The surface that this nanobody covers on a DNA-packaging protein from Riemerella is mostly helical, with exposed hydrophobic side chains set among charged ones and short loops at its edges. The target sequence may represent just one domain of the protein.

Target: MRISKQLKEKLRPDKIKSALCLELDISRSTLNRWLSKENDKIANLIVIDAINKITGLTQEEIFEKKQK

Starting nanobody: EVQLVESGGGLVQAGDSLRLSCTASGRTSSIYLMAWFRQAPGKEREFVSVINLSRGRTDYADSVRGRFSISADSAKNTVYLQMNSLKPEDTAVYYCAVLLGTEGLYDLYYGEGFHWGQGTQVTVSS

In silico complex, binder last:
């Protein structure tokens, strides 16, 4: 799965990435790996909940819509 | 209510080190994160570093990674910012900040979740 443009923009500030890393108890390098690839780790319900807490984005807004 | 007291600022030359301290008092049991921000003249306040006191996990803005180090004495509700290899670009008022509970995480975009100290001036001359 790919993350949406909306999520990419929400995560651009260092303070937001840092808050997400601390909430998930992962390193910045781990988060960057998850965000830079098609990666099933982002689709985890725990990760989706943390993103929602920090950014306010819903599950539907986090992921890129399927292209035809 | 939480009160924050920063100290350790001053005037130094490029290449020097400084150590800032921040002690939280009052209702400290709800502190989720402690952080450092800074604001240079004519610029917006920017994130520097953060620590989760209970887990000890830290993170940094890219501009200071490798030069600054955040640490904590959780028994004293105190965090430190060790600033090495200081540059004139690091000149700013440095603010200690706390985020209470996880409910403040949503407000990070709007700057409303943090409780702020009064700031300490750091000036780095060339």
């Amino acid at each position: 799965m790919r993350i949406s443009k909306q999520l990419k923009e929400k995560l651009r500030p260092d303070k937001i990435k840092s808050a997400l890393c601390l909430e998930l108890d992962i390193s910045r390098s781990t988060l960057n790996r998850w965000l830079s690839k098609e990666n099933d780790k982002i689709a985890n319900l725990i990760v989706i909940d943390a993103i929602n807490k920090i950014t306010g984005l819903t599950q539907e807004e986090i992921f890129e819509k399927k292209q035809k | 209510e939480v009160q924050l007291v920063e100290s350790g600022g001053g005037l130094v030359q490029a290449g020097d080190s400084l150590r800032l301290s921040c002690t939280a008092s009052g209702r400290t049991s709800s502190i989720y994160l402690m952080a450092w921000f800074r604001q240079a003249p004519g610029k917006e306040r920017e994130f520097v570093s953060v620590i989760n006191l209970s887990r000890g996990r830290t993170d940094y803005a890219d501009s200071v990674r490798g030069r600054f180090s955040i640490s904590a004495d959780s028994a004293k509700n105190t965090v430190y910012l060790q600033m090495n290899s200081l540059k004139p670009e690091d000149t700013a008022v440095y603010y200690c900040a706390v985020l209470l509970g996880t409910e403040g995480l949503y407000d990070l975009y709007y700057g409303e979740g943090f409780h702020w100290g009064q700031g300490t001036q750091v000036t780095v001359s060339s």

Residues are numbered sequentially along each chain, without an antibody numbering scheme. All structures and effects on binding described here are computed, and none comes from a laboratory test.

In the starting complex, the binder's CDR1 and CDR2 gather around target Leu22, reaching Glu23 and Asp25 beside it. The framework lies over target Asp14, Lys15 and Ser18, while CDR3 stretches from target Lys10 and Ile16 to the segment between Lys53 and Gly56. Each variant is built on the baseline, the best design so far, and compared with it. Mutations are always in the binder.

The first mutation is Val50 to Thr, in CDR2, where the valine rests against target Leu22. The variant is predicted to lose affinity, and the baseline stands. No reliable bound arrangement emerges for it. Threonine has nearly the shape of valine but trades a methyl group for a hydroxyl, which is probably costly to bury against a leucine.

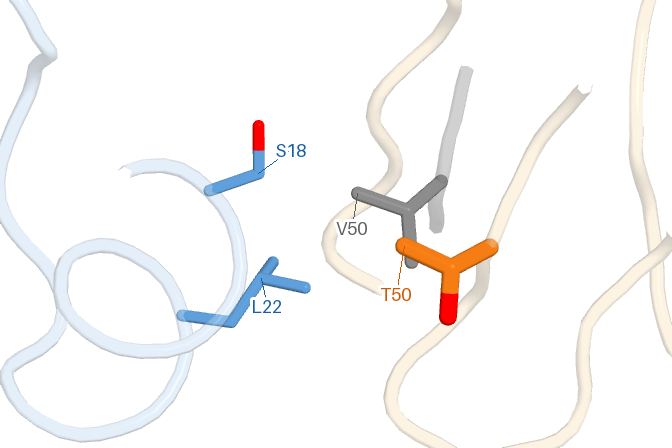
Val50 to Thr beside target Ser18 and Leu22, with the old side chain in gray, the new one in orange and target residues in blue. The close-ups each come from a single predicted structure, whose polar contacts are dashed; the text goes by what most predictions agree on, which may be fewer bonds.

The next variant combines Arg57 to Leu and Thr58 to Tyr in CDR2 with Thr102 to Pro in CDR3. Arg57 lies along target Leu22, Asp25 and Ile26, forming a salt bridge with Asp25 and hydrogen bonds to the backbone of Asp25 and Ile26. Thr58 only grazes target Leu22, and Thr102 target Glu23. With these mutations in place, the binder is predicted to bind more tightly, and all three enter the baseline.

Leu57 keeps the contact with target Leu22 and Asp25 without the polar bonds, Tyr58 remains marginal, and Pro102 brushes target Lys53. Binder Tyr32 and Leu105 settle against target Glu23, while binder Leu33 and Asn52 draw back from target Leu22. A leucine facing a leucine is plausible chemistry, but this comparison cannot divide the credit.

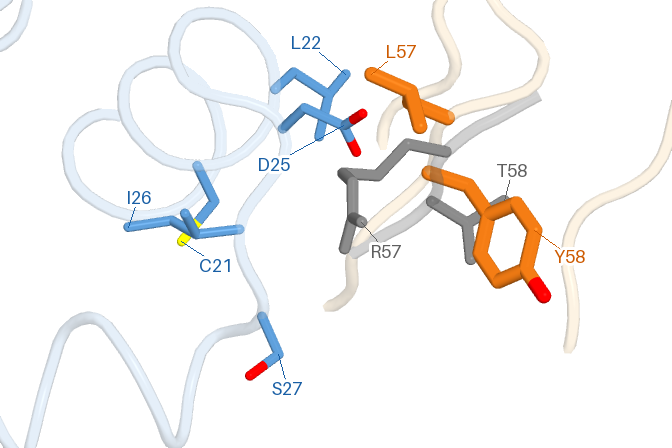
Arg57 to Leu and Thr58 to Tyr, shown with target Leu22, Asp25 and Ile26.

Asp59 to Val alters a CDR2 residue that hydrogen-bonds to target Ser18 and forms a salt bridge with target Arg28. Binding is expected to decrease sharply, so the aspartate stays. The variant cannot be placed on the target with confidence. Valine can supply neither polar interaction, and its failure suggests that this part of the surface needs a charged hydrogen-bond acceptor.

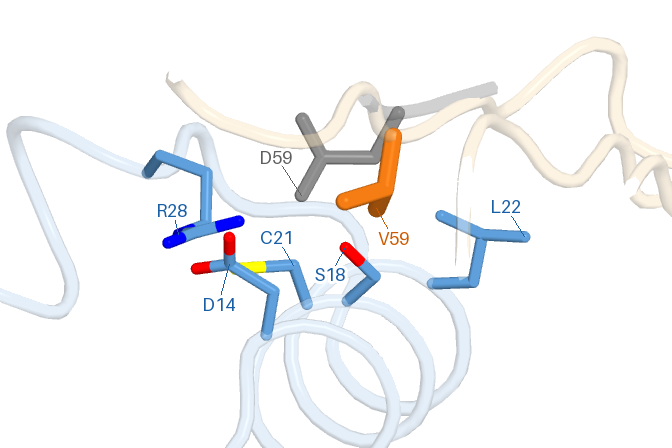
Asp59 to Val, laid onto the earlier design's pose, with target Ser18 and Arg28.

In CDR1, Leu33 to Thr replaces a side chain that now makes only glancing contact with target Leu22. This mutation is predicted to weaken binding greatly and is set aside. The modelled complex becomes uncertain, which so slight a contact does not explain. The leucine may support the neighboring loops or help keep the surroundings of target Leu22 nonpolar.

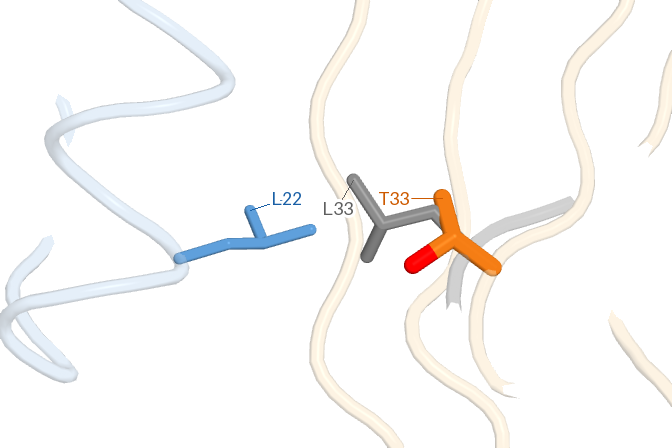
Leu33 to Thr near target Leu22.

Tyr106 to Arg changes a CDR3 residue that leans on target Lys53. For this variant, predicted affinity rises, and Arg106 joins the baseline. The arginine hydrogen-bonds to the backbone of target Asn52 and Lys53 and touches Gly56. Backbone carbonyls near the end of a helix are natural partners for its positive side chain, although shedding the bulky ring may matter as much as making these bonds.

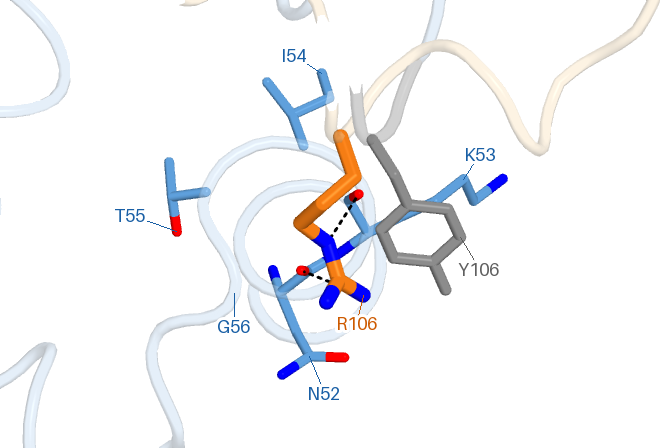
Tyr106 to Arg against the target segment from Asn52 to Gly56.

Three CDR3 mutations come together in Leu105 to Arg, Leu108 to Asn and Tyr109 to Phe. Leu105 contacts target Glu23, Lys53 and Ile54. Leu108 lies against target Ile16 and bonds through its backbone to Lys15, while Tyr109 touches target Lys10, Ile16 and Thr55 and hydrogen-bonds to the backbone of Lys10. The variant is predicted to lose much of its affinity and is dropped. It has no dependable bound position. Two hydrophobic side chains facing isoleucines turn polar and the tyrosine hydroxyl disappears, so any or all of the changes could be responsible.

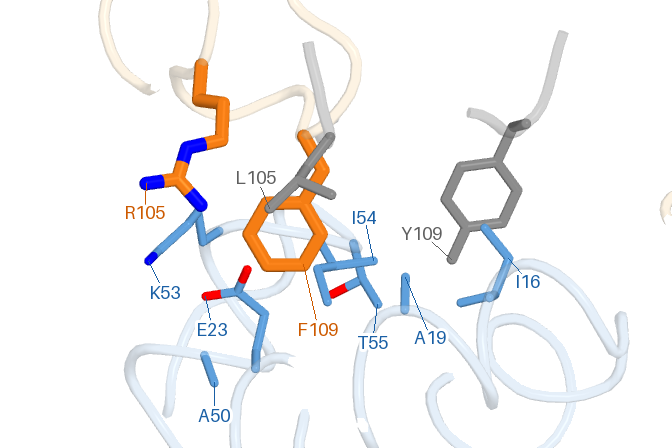
Tyr109 to Phe and Leu105 to Arg, laid onto the earlier design's pose, with target Ile16, Glu23, Lys53, Ile54 and Thr55.

Another variant joins Arg55 to Trp, Leu57 to Glu and Arg106 to Asp. In the baseline, Arg55 hydrogen-bonds to the backbone of target Leu22, Leu57 meets target Leu22 and Asp25, and Arg106 bonds to the backbone of target Asn52 and Lys53. Once these changes are made, the binder is predicted to bind far more loosely, and none is kept. Its placement is again uncertain. Both arginines lose their hydrogen-bond donors, and Glu57 would bring a negative charge near target Asp25, but these possible costs cannot be separated here.

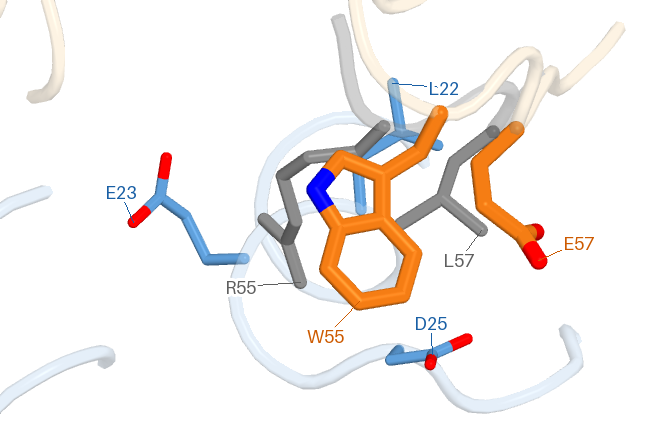
Arg55 to Trp and Leu57 to Glu, laid onto the earlier design's pose, with target Leu22, Glu23 and Asp25.

Gly111 to Asp adds a side chain at a CDR3 position that just skims target Lys15. Binding is expected to increase, and the variant becomes the baseline. Asp111 makes no persistent contact with the target, although binder Tyr109 now also reaches target Ile54. The contacts offer little explanation. Replacing glycine may steady the loop, or the negative charge may suit the target's lysines at a distance.

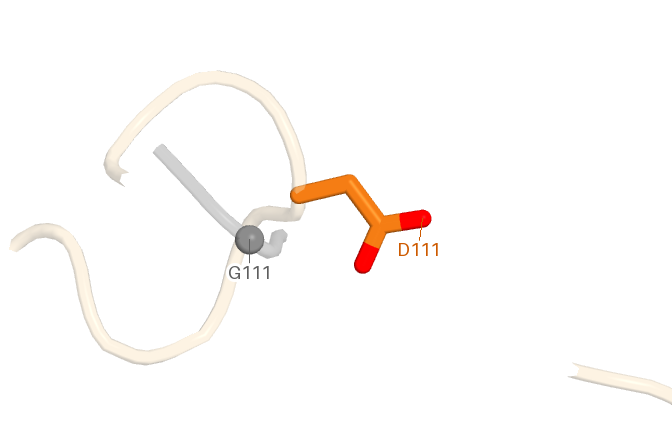
Gly111 to Asp, with no target residue close enough to be drawn.

Tyr58 to Thr restores the starting residue at a position on the fringe of target Leu22. This CDR2 reversion is predicted to weaken binding, so Tyr58 remains. Threonine is just as peripheral, but binder Asp59 loses its close fit against target Arg28. The tyrosine may therefore act indirectly, by positioning its neighbor.

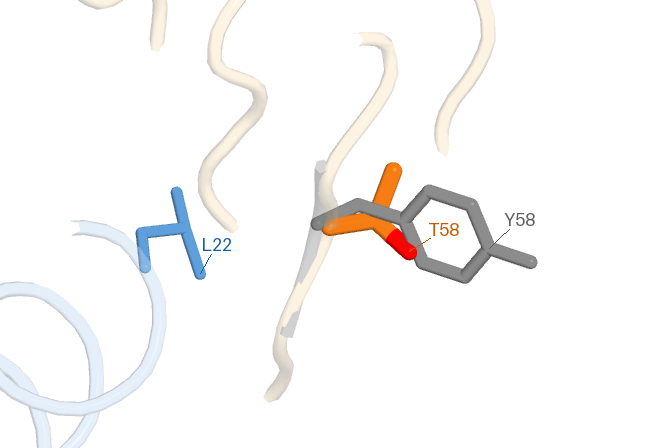
Tyr58 to Thr near target Leu22.

Tyr58 to Gly removes the same lightly touching side chain altogether. Predicted affinity falls relative to the baseline, which is unchanged. Binder Asp59 again fits less closely against target Arg28, and binder Leu57 and Tyr32 lose close contact with target Leu22 and Glu23, respectively. Both replacements are consistent with the large ring helping to hold CDR2 in shape.

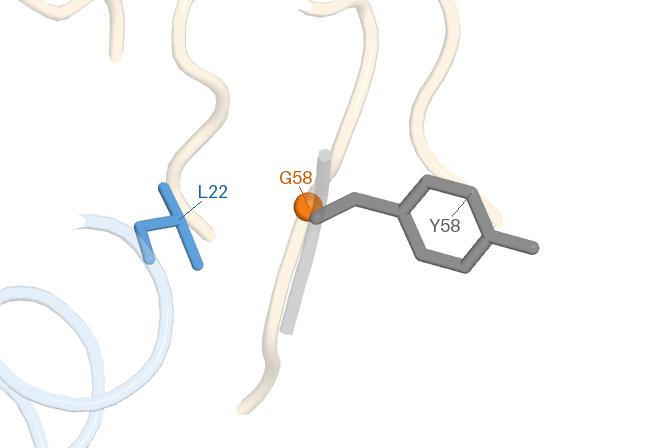
Tyr58 to Gly near target Leu22.

Leu33 to Ile, Leu57 to Phe and Leu105 to Ile exchange hydrophobic side chains across the three CDRs. Leu33 is at the edge of target Leu22, Leu57 touches target Leu22 and Asp25, and Leu105 rests on target Glu23 and Ile54. The variant is predicted to lose affinity by a wide margin and is not retained.

Ile33 remains marginal, Phe57 shifts toward target Ser18 and Cys21 while still touching Leu22, and Ile105 meets target Ala19 and Ile54. Binder Tyr32, Asn52 and Arg55 close in on target Leu22, but Val50 loses it and Tyr32 gives up its hydrogen bond to target Glu23. Shape appears to matter as well as hydrophobicity, though no single mutation can be blamed.

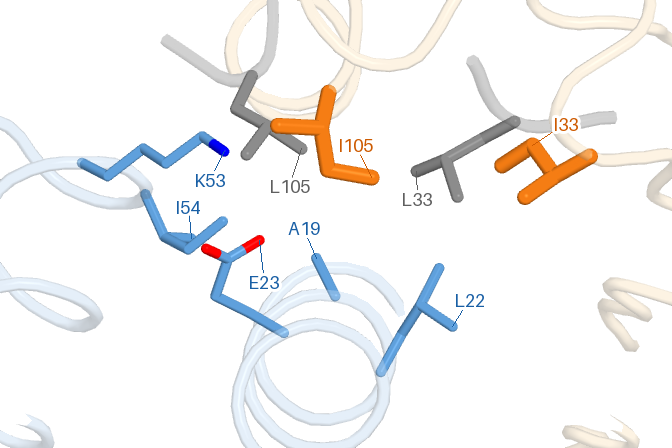
Leu105 to Ile and Leu33 to Ile, shown with target Ala19, Leu22, Glu23 and Ile54.

Leu57 to Arg returns the original residue to the place where leucine contacts target Leu22 and Asp25. With the arginine back, the binder is predicted to bind more loosely, and the baseline keeps Leu57. The salt bridge to target Asp25 and the hydrogen bond to the Ile26 backbone reappear, while binder Tyr109 loses touch with target Ile54. Such exposed polar bonds may not repay the cost of desolvating and immobilizing a long, charged side chain.

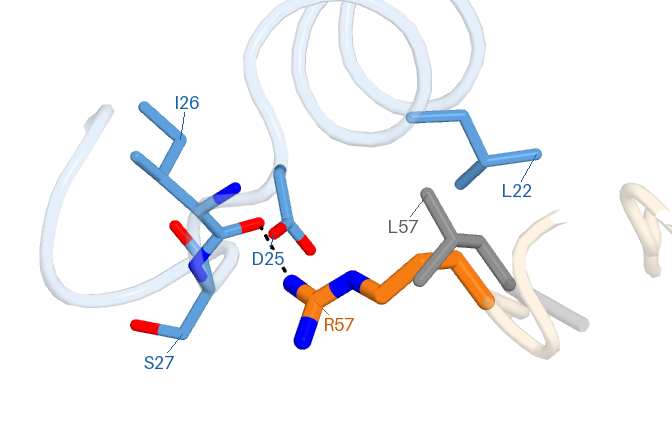
Leu57 to Arg, shown with target Leu22, Asp25 and Ile26.

Leu108 to Glu puts a charge on the CDR3 residue that covers target Ile16 and bonds through its backbone to target Lys15. Binding is expected to decrease, and the leucine is retained. Glu108 finds no lasting partner. The loop rearranges, with binder Leu105 moving from target Glu23 to Ile16 and binder Tyr109 losing its hydrogen bond to target Lys10. Despite the nearby lysines, the position seems to call for a nonpolar side chain.

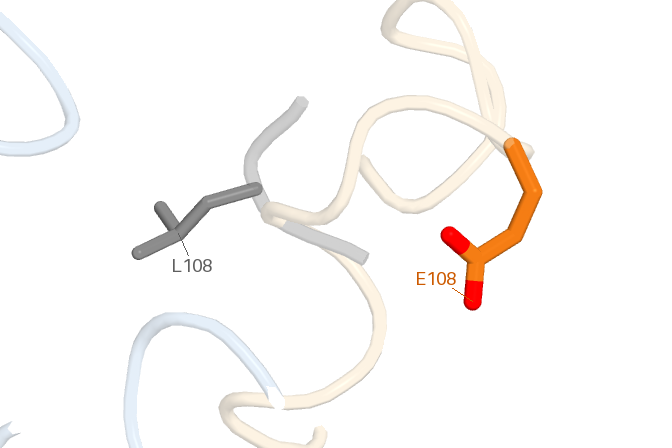
Leu108 to Glu, with the old binder laid onto the new pose and no target residue close enough to be drawn.

Tyr109 to Gly removes a ring that spans target Lys10, Ile16, Ile54 and Thr55 and hydrogen-bonds to the Lys10 backbone. This CDR3 mutation is predicted to weaken binding severely and is discarded. Glycine has no stable hold on the target, binder Leu105 again slides toward target Ile16, and binder Arg106 loses its bond to target Asn52. The tyrosine probably anchors the loop by bridging two stretches of the target chain.

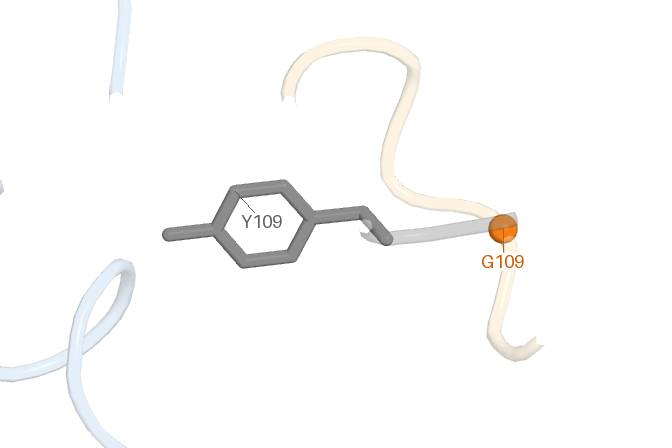
Tyr109 to Gly, with the old binder laid onto the new pose and no target residue close enough to be drawn.

Arg55 to Trp, now on its own, replaces the CDR2 residue that hydrogen-bonds to the backbone of target Leu22. Predicted affinity falls steeply, and Arg55 stays. The tryptophan makes no consistent contact, presumably because its rigid ring cannot reach the backbone as arginine does. The loss of positive charge near target Glu23 and Asp25 may add to the cost. This mutation could by itself account for the result of the earlier combination that contained it.

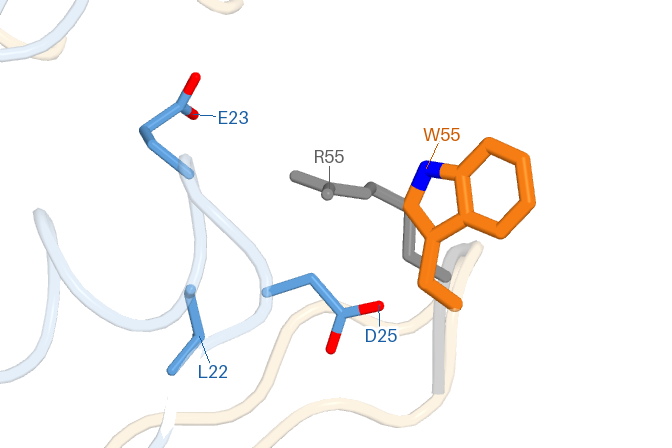
Arg55 to Trp, shown with target Leu22, Glu23 and Asp25.

Arg106 to Thr shortens the side chain that bonds to the backbone of target Asn52 and Lys53 and touches Gly56. The variant is predicted to keep about the affinity of the baseline, which retains arginine. Thr106 rests against target Ile54, while binder Tyr109 loses its contact there. The arginine's hydrogen bonds thus appear replaceable, and its earlier advantage may owe something to the removal of tyrosine.

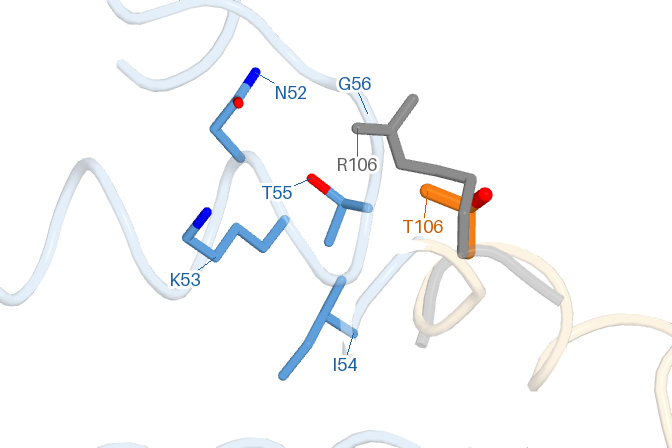
Arg106 to Thr against the target segment from Asn52 to Gly56.

The best design carries Arg57 to Leu, Thr58 to Tyr, Thr102 to Pro, Tyr106 to Arg and Gly111 to Asp, of which only the proline is never tested alone. It is predicted to bind far better than the starting nanobody, although its modelled interface is only moderately certain.

Final nanobody: EVQLVESGGGLVQAGDSLRLSCTASGRTSSIYLMAWFRQAPGKEREFVSVINLSRGLYDYADSVRGRFSISADSAKNTVYLQMNSLKPEDTAVYYCAVLLGPEGLRDLYYDEGFHWGQGTQVTVSS

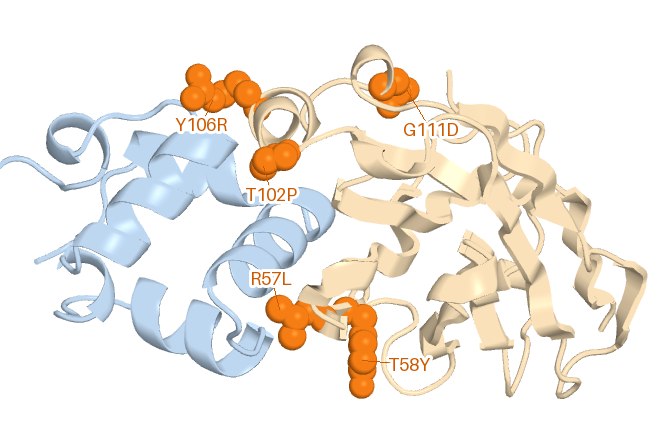
The whole final complex, with the target in pale blue, the binder in pale orange and the side chains that differ from the start as orange spheres.

On this target, the predictions favor hydrophobic cover of the right shape, bordered by well-placed polar groups. Target Leu22 is best met by binder Val50 and Leu57, with Leu33 nearby and Arg55 bonding to its backbone. Target Ser18 and Arg28 call for the carboxylate of binder Asp59. The patch around target Ile16 and Ile54 suits the binder's Leu105, Leu108 and especially Tyr109, whose hydroxyl can reach the target's Lys10 backbone. Binder position 106 accepts arginine or threonine, while Tyr58 and Asp111 appear to help indirectly.

The predictions argue against polar replacements at binder positions 33, 50 and 108, valine at 59, tryptophan at 55, and removal of the rings at 58 and 109. They also caution against valuing a salt bridge for its own sake: the residue that pairs with target Arg28 appears essential, whereas the arginine that pairs with target Asp25 is better replaced by leucine.